Fitting a nanobody to a strand surface of an Apilactobacillus N-acetyltransferase

The site on this Apilactobacillus N-acetyltransferase is made mostly of strands, where tyrosines and isoleucines lie among charged side chains. A binder has to cover the greasy parts without stripping water from charges and leaving them unpaired.

Target sequence: MQFSYDQENIYLIDNDYAIAKANFTVKNNILSINHIIVEKQYRGKGIARQLMLEVIKYSEKNNLLICPICEYAKMFFKHNSKYDHLLNN

Starting nanobody (VHH): QVQLVESGGGMVQPGGSLRLSCAASGFWIRMNWMSWVRRAPGKGPEWVSTIADDEGTTYYADSVKGRFTISRDNAKNTLYLQMNSLKPEDTALYYCARNSAYSTALEAMTYWGQGTQVTVSS

This is the structural model for those sequences.
Amino acid sequence: MQFSYDQENIYLIDNDYAIAKANFTVKNNILSINHIIVEKQYRGKGIARQLMLEVIKYSEKNNLLICPICEYAKMFFKHNSKYDHLLNN
Amino acid sequence: QVQLVESGGGMVQPGGSLRLSCAASGFWIRMNWMSWVRRAPGKGPEWVSTIADDEGTTYYADSVKGRFTISRDNAKNTLYLQMNSLKPEDTALYYCARNSAYSTALEAMTYWGQGTQVTVSS
Repeated sequence: MQFSYDQENIYLIDNDYAIAKANFTVKNNILSINHIIVEKQYRGKGIARQLMLEVIKYSEKNNLLICPICEYAKMFFKHNSKYDHLLNN
Repeated sequence: QVQLVESGGGMVQPGGSLRLSCAASGFWIRMNWMSWVRRAPGKGPEWVSTIADDEGTTYYADSVKGRFTISRDNAKNTLYLQMNSLKPEDTALYYCARNSAYSTALEAMTYWGQGTQVTVSS
């Protein structure tokens, strides 16, 4: 599986087929995580967590703070306080 | 690299039909909101129609409801606009666009094609 990027999305790809994405907006050095989509047949396999970790890696590489907008992202940071230094508050 | 290429424009008489196509590459249209926008001669951009991701809910400007149909073929990664009962006021350059924030607002459209010309005249 591989990640693919554009200005608004991080996609997770399996055999040239996008199985999930994280949608975000970047403004004023803040990456807002708006929506996470996992294809129905790929749910329950830890894929949303893999996307969150890749968003974190992307944010660190680009010196961005994170604003978790969608419910999955909010819960992720609530349960993973080791990443609190990235939160915009 | 995100790329959108429109085709299918041309000249048609009033009451005629055209089908526009938009070939997308560098992303998957099934996972994105996609729109058609038009620019009439000497006018600013006007939103025409949007298809949502996933379930494919469709939205139309009042000026085209009942005459235009937006659709997509996810396997071909291609967006379509079927235009029926064409009127002279439909004359415009038609653009395919990707919406960024699940919105039909023009400000939400961050990637655009170069457009295909539609001319409706007798």

All structures and mutation effects here are computed, not measured. Numbering runs sequentially along each chain, with no antibody scheme. Each design adds one mutation to the reference, meaning the best design so far, which begins as the starting nanobody.

1. When you put Y102L into the binder, predicted affinity holds. This CDR3 tyrosine rests against target H35, and leucine does the same, so the contact apparently needs neither the ring nor its hydroxyl. The reference keeps Y102.

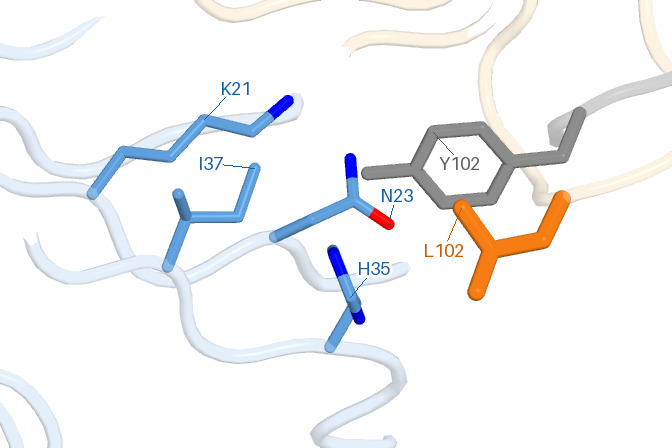
Y102L near target K21, H35 and I37, with the old side chain gray, the new one orange and target residues blue. Dashes in these pictures mark polar contacts in a single prediction; some don't hold up in repeat predictions, and the text doesn't count them.

2. The calculations indicate that M31T disfavors complex formation. In CDR1, methionine lies across target Y11, A18, A20 and K21, with its backbone hydrogen bonded to that lysine. With threonine there is no reliable placement, perhaps because a short, branched side chain cannot span the patch. M31 stays.

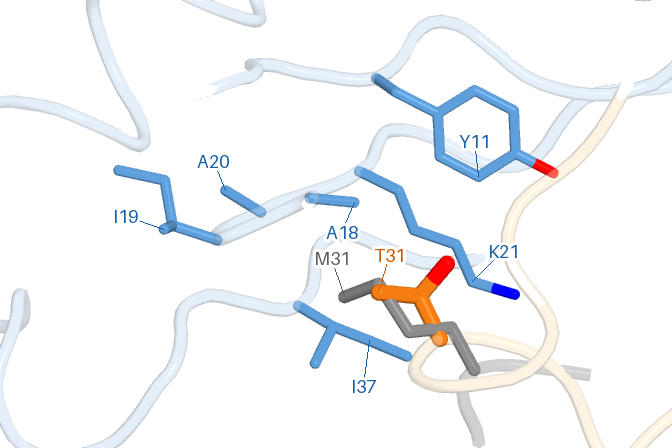
M31T among target Y11, A18, A20 and K21.

3. Here's my read on N32F: probably a loss in affinity, going by the prediction. The CDR1 asparagine hydrogen bonds to target Y11 and K21, which a phenyl ring cannot replicate. That is a plausible cause, though the mutant's binding geometry is uncertain. N32 stays.

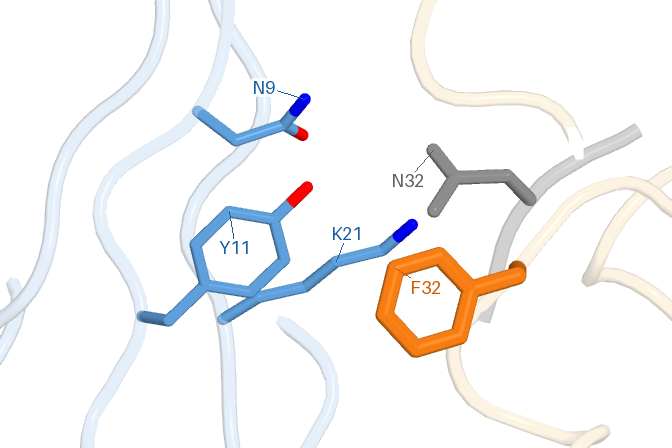
N32F beside target N9, Y11 and K21.

4. With R30H in the binder, predicted affinity rises. Histidine keeps this CDR1 position's contact with target Y17 and its hydrogen bond to the A18 backbone, trading a salt bridge to target E39 for packing against A18. Binder W28 also gains target S4 and the D16 backbone, although CDR3 loses some packing on target E8. A compact ring may seat CDR1 better. This becomes the reference.

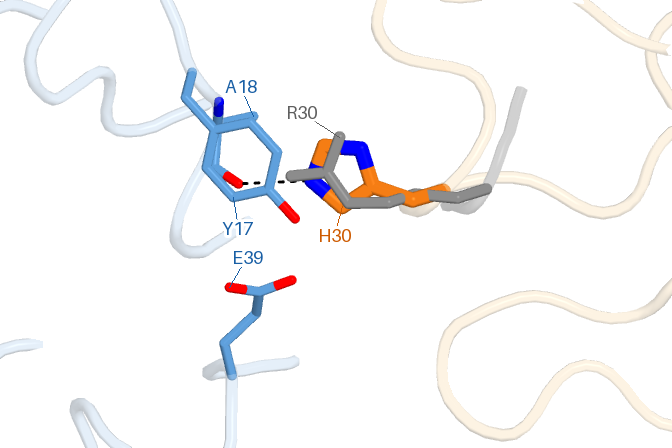
R30H with target Y17, A18 and E39.

5. By calculation, D54V favors the complex. The CDR2 aspartate forms a salt bridge with target R43, whereas valine leans on target I37. Binder T110 also loses its hydrogen bond to target E8. A nonpolar side chain may suit this spot because it avoids the cost of partly dehydrating a charge. V54 is carried forward.

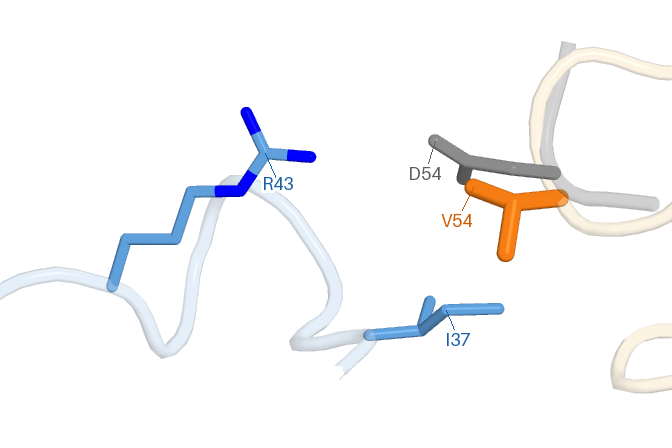
D54V with target I37 and R43.

6. My read on F27R: a large predicted loss in affinity. The CDR1 phenylalanine only grazes target D6 and Y11, and arginine gains a salt bridge to target D16, so the contacts don't explain the drop. The ring might support the loop's shape. The reference keeps F27.

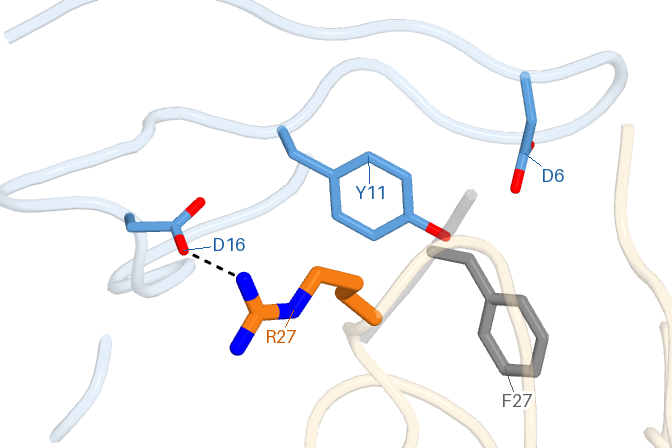
F27R near target D6, Y11 and D16.

7. Put W28Y into the binder and modelled affinity is about unchanged. The CDR1 tryptophan covers target S4, Y11, I13, Y17 and A18 and hydrogen bonds to the D16 backbone. Tyrosine retains Y11, I13 and A18, suggesting that these are the essential part of the target patch. Binder Y111 also picks up a hydrogen bond to target Q7. W28 stays.

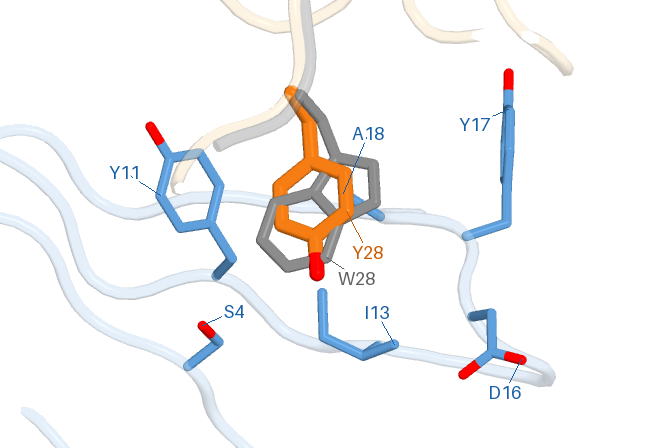
W28Y against target S4, Y11, I13, D16, Y17 and A18.

8. The calculations have Y111F favoring complex formation. In the reference, this CDR3 tyrosine just brushes target Q7 and E8, while phenylalanine settles against both. Binder V2 gains contact with target D6, and binder S100 a hydrogen bond to target E8. Removing the hydroxyl may let the ring sit closer. F111 joins the reference.

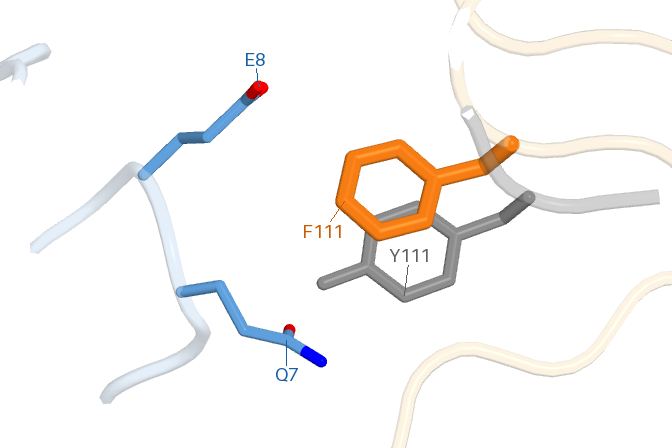
Y111F beside target Q7 and E8.

9. For Y102R, my read is an expected gain in affinity. Both side chains lie against target H35, so the contacts offer no explanation. A positive charge might complement the site's several acidic residues, but no new salt bridge appears. R102 is carried forward.

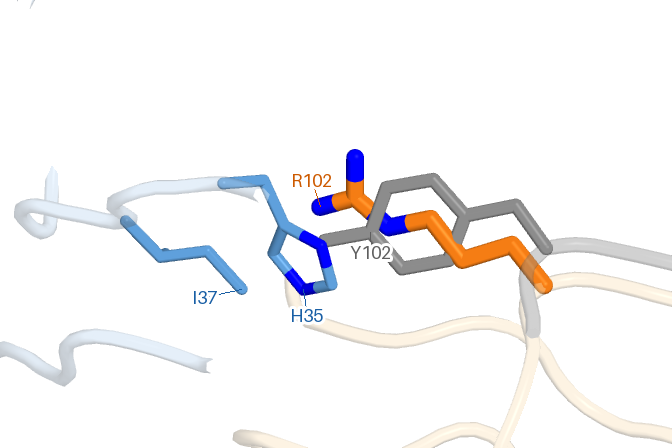
Y102R near target H35 and I37.

10. When V54L goes in, predicted affinity stays level. Valine is by now only in glancing contact with target I37, and leucine reaches both I37 and E39. The added contact brings no evident benefit, so the earlier gain here may owe more to removing aspartate than to packing. V54 stays.

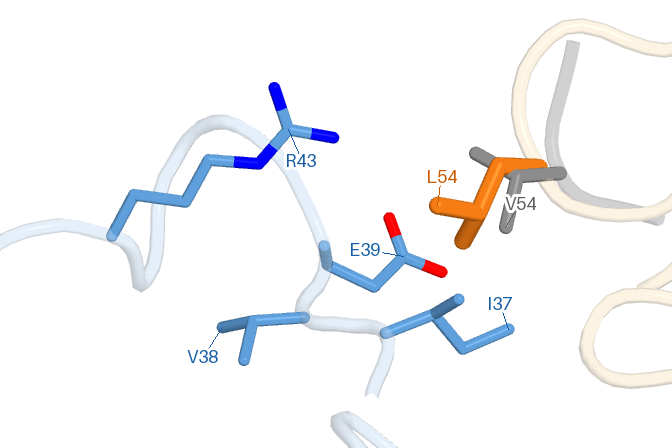
V54L with target I37, V38, E39 and R43.

11. In the calculations, H30V strongly disfavors the complex. Histidine sits against target Y17 and A18 and bonds to the latter's backbone, while valine hardly reaches A18. Binder R98 also loses its hydrogen bond to target Y11. Histidine and arginine both offer reach and a side-chain hydrogen bond donor, which is probably what valine is missing. H30 stays.

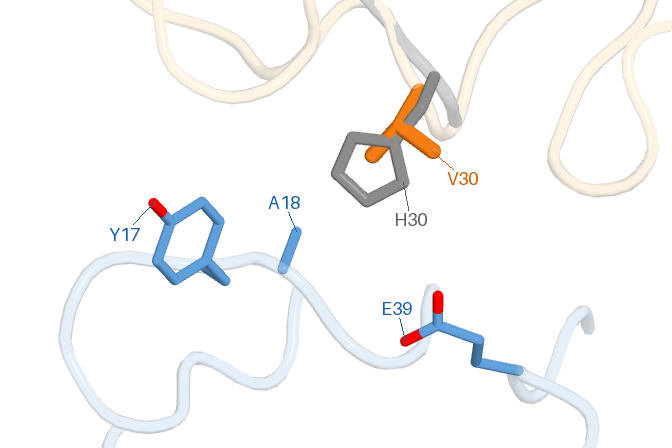
H30V with target Y17, A18 and E39.

12. Here's my read on W28L: a steep fall in predicted affinity. Tryptophan's broad contact around target Y11, I13 and A18 gives way to a complex with no dependable geometry. Since tyrosine is tolerated, this patch seems to need a flat aromatic face, and hydrophobicity alone is not enough. W28 stays.

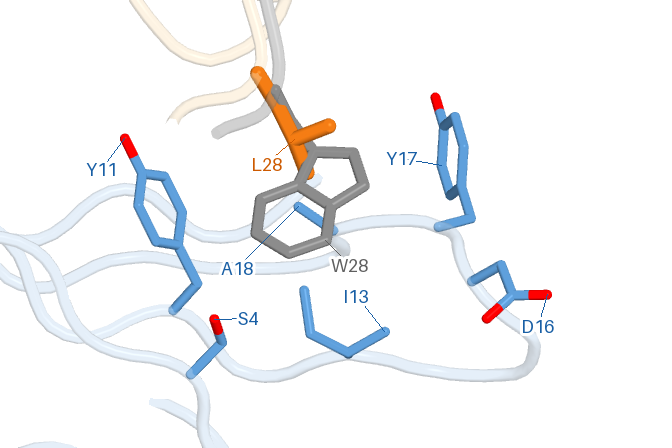
W28L against target Y11, I13, Y17 and A18.

13. When you introduce N32P, predicted affinity drops sharply. Both hydrogen bonds, to target Y11 and K21, disappear, and proline merely skims the lysine. Binder W28, H30 and M31 each shed a contact, which new contacts elsewhere do not offset. Proline's constrained backbone may also distort CDR1. The reference is unchanged.

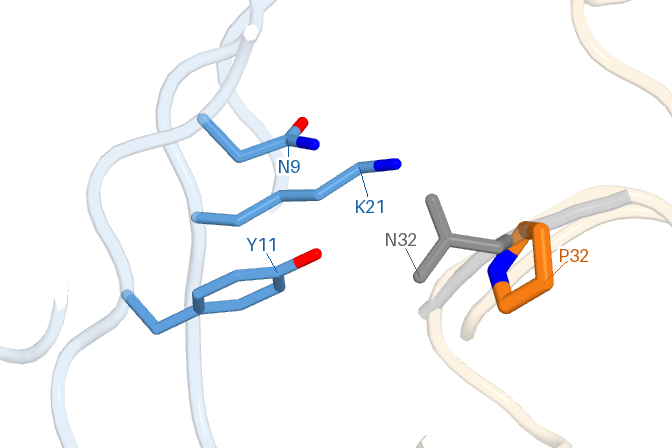
N32P beside target N9, Y11 and K21.

14. The calculations indicate that R98G works against complex formation. This CDR3 arginine forms salt bridges with target D6 and E8 and a hydrogen bond with target Y11, while glycine makes no lasting contact. Binder S100 gains contacts with target E8, N9 and K21, but these apparently cannot replace the charge pairing. R98 stays.

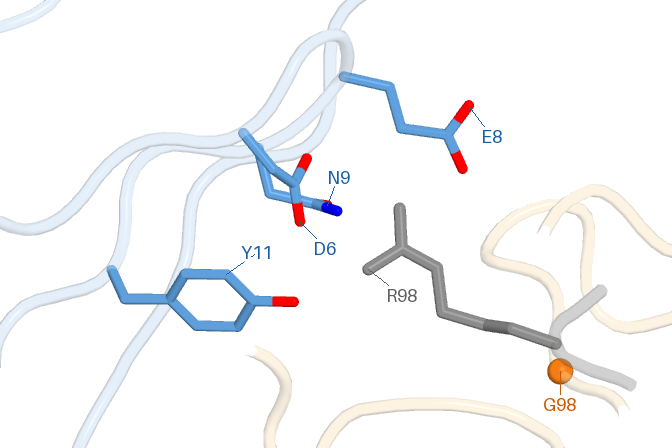
R98G with target D6, E8, N9 and Y11.

15. My take on R102L: a predicted loss in affinity. Leucine touches target H35 as arginine does, so again the contacts don't separate them. The result does agree with designs 1 and 9, where leucine matches tyrosine and arginine beats it. R102 stays.

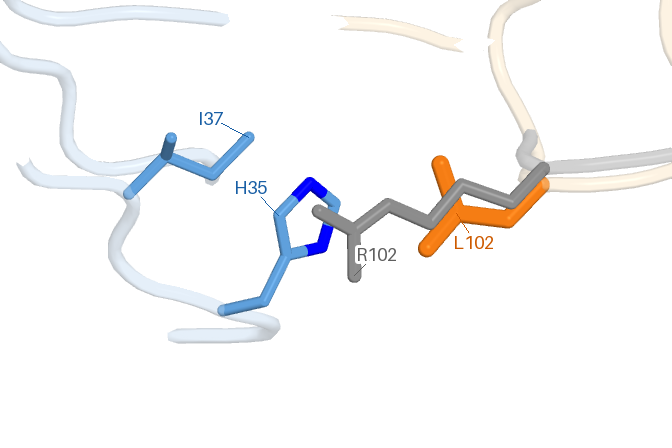
R102L near target H35 and I37.

16. With N32D in place, computed affinity falls. Aspartate forms a salt bridge with target K21 but gives up the hydrogen bond to target Y11, and binder R98 loses its bridge to target D6. Asparagine can both donate and accept hydrogen bonds, whereas a carboxylate only accepts and may sit poorly near the target's acids. N32 stays.

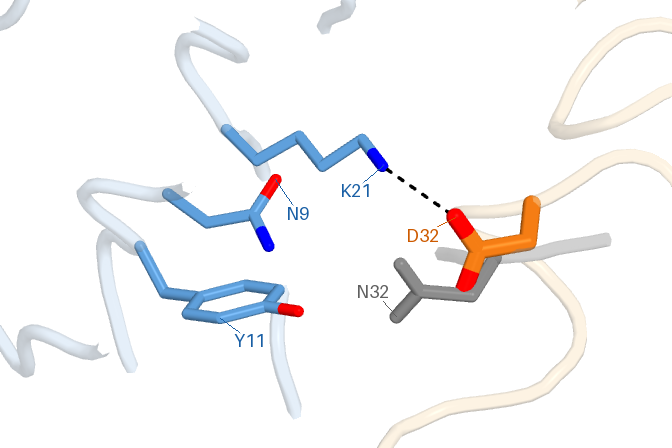
N32D beside target N9, Y11 and K21.

17. By calculation, N32L heavily disfavors the complex. Leucine is close to asparagine in size, yet it loses the bonds to target Y11 and K21 and scarcely meets the lysine. Binder R98 again loses target D6. Taken together, the substitutions here point to a need for the neutral amide. The reference stands.

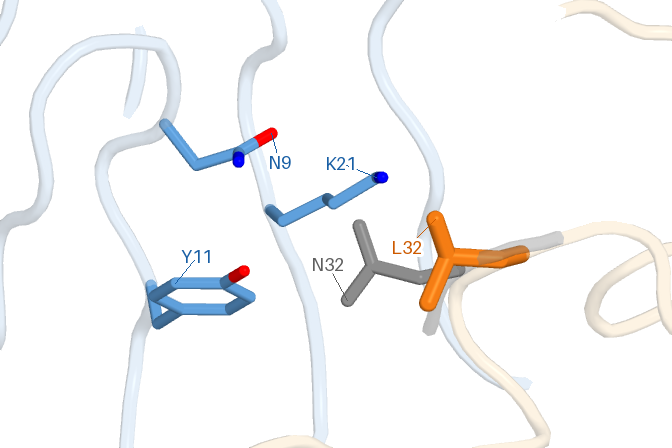
N32L beside target N9, Y11 and K21.

18. My read on R98K: a large loss in modelled affinity. Lysine keeps the charge but holds none of arginine's contacts with target D6, E8 and Y11, and binder N32 also loses its bond to that tyrosine. Arginine's flat guanidinium can likely engage several partners in a way that lysine's amine cannot. Why lysine fares worse than glycine is unclear. R98 stays.

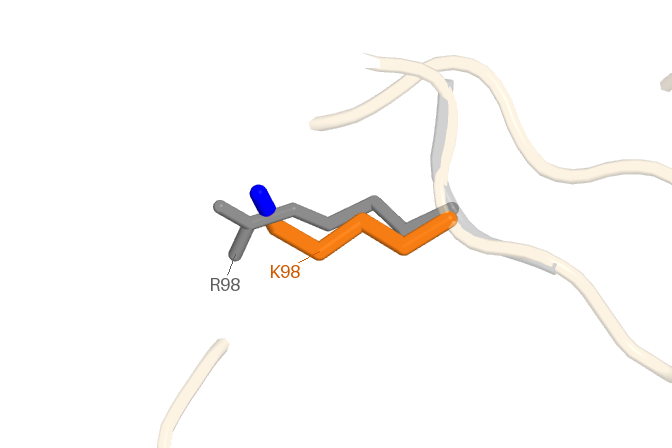
R98K with the old binder laid onto the new pose, and no target residue close enough to be drawn.

The best overall is design 9, which carries R30H, D54V, Y102R and Y111F. It is predicted to bind far better than the start, with a confidently modelled interface.

Its sequence: QVQLVESGGGMVQPGGSLRLSCAASGFWIHMNWMSWVRRAPGKGPEWVSTIADVEGTTYYADSVKGRFTISRDNAKNTLYLQMNSLKPEDTALYYCARNSARSTALEAMTFWGQGTQVTVSS

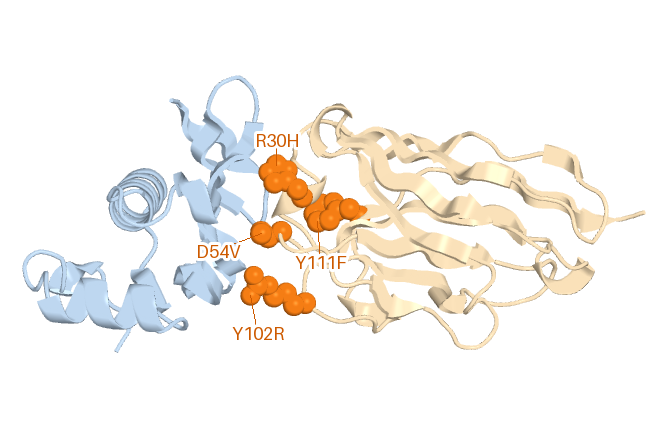
The whole final complex, with the target pale blue, the binder pale orange and side chains that differ from the start as orange spheres.

The predictions favor an interface carried by CDR1 and R98. In CDR1, that means an aromatic at 28 over target Y11, I13 and A18, histidine at 30 bonding to the target backbone, methionine at 31 along the strand, and asparagine at 32 linking target Y11 and K21. Arginine at 98 pairs with target D6 and E8. Around this core, the preferred binder residues are phenylalanine at 27 and 111, valine or leucine at 54, and arginine at 102.

The predictions argue against small or aliphatic replacements at 28, 30 and 31, and against assuming that conservative swaps such as N32D and R98K are safe. Nor is a salt bridge worth chasing for its own sake: F27R and N32D each make one and lower predicted affinity, while R30H and D54V each give one up and raise it.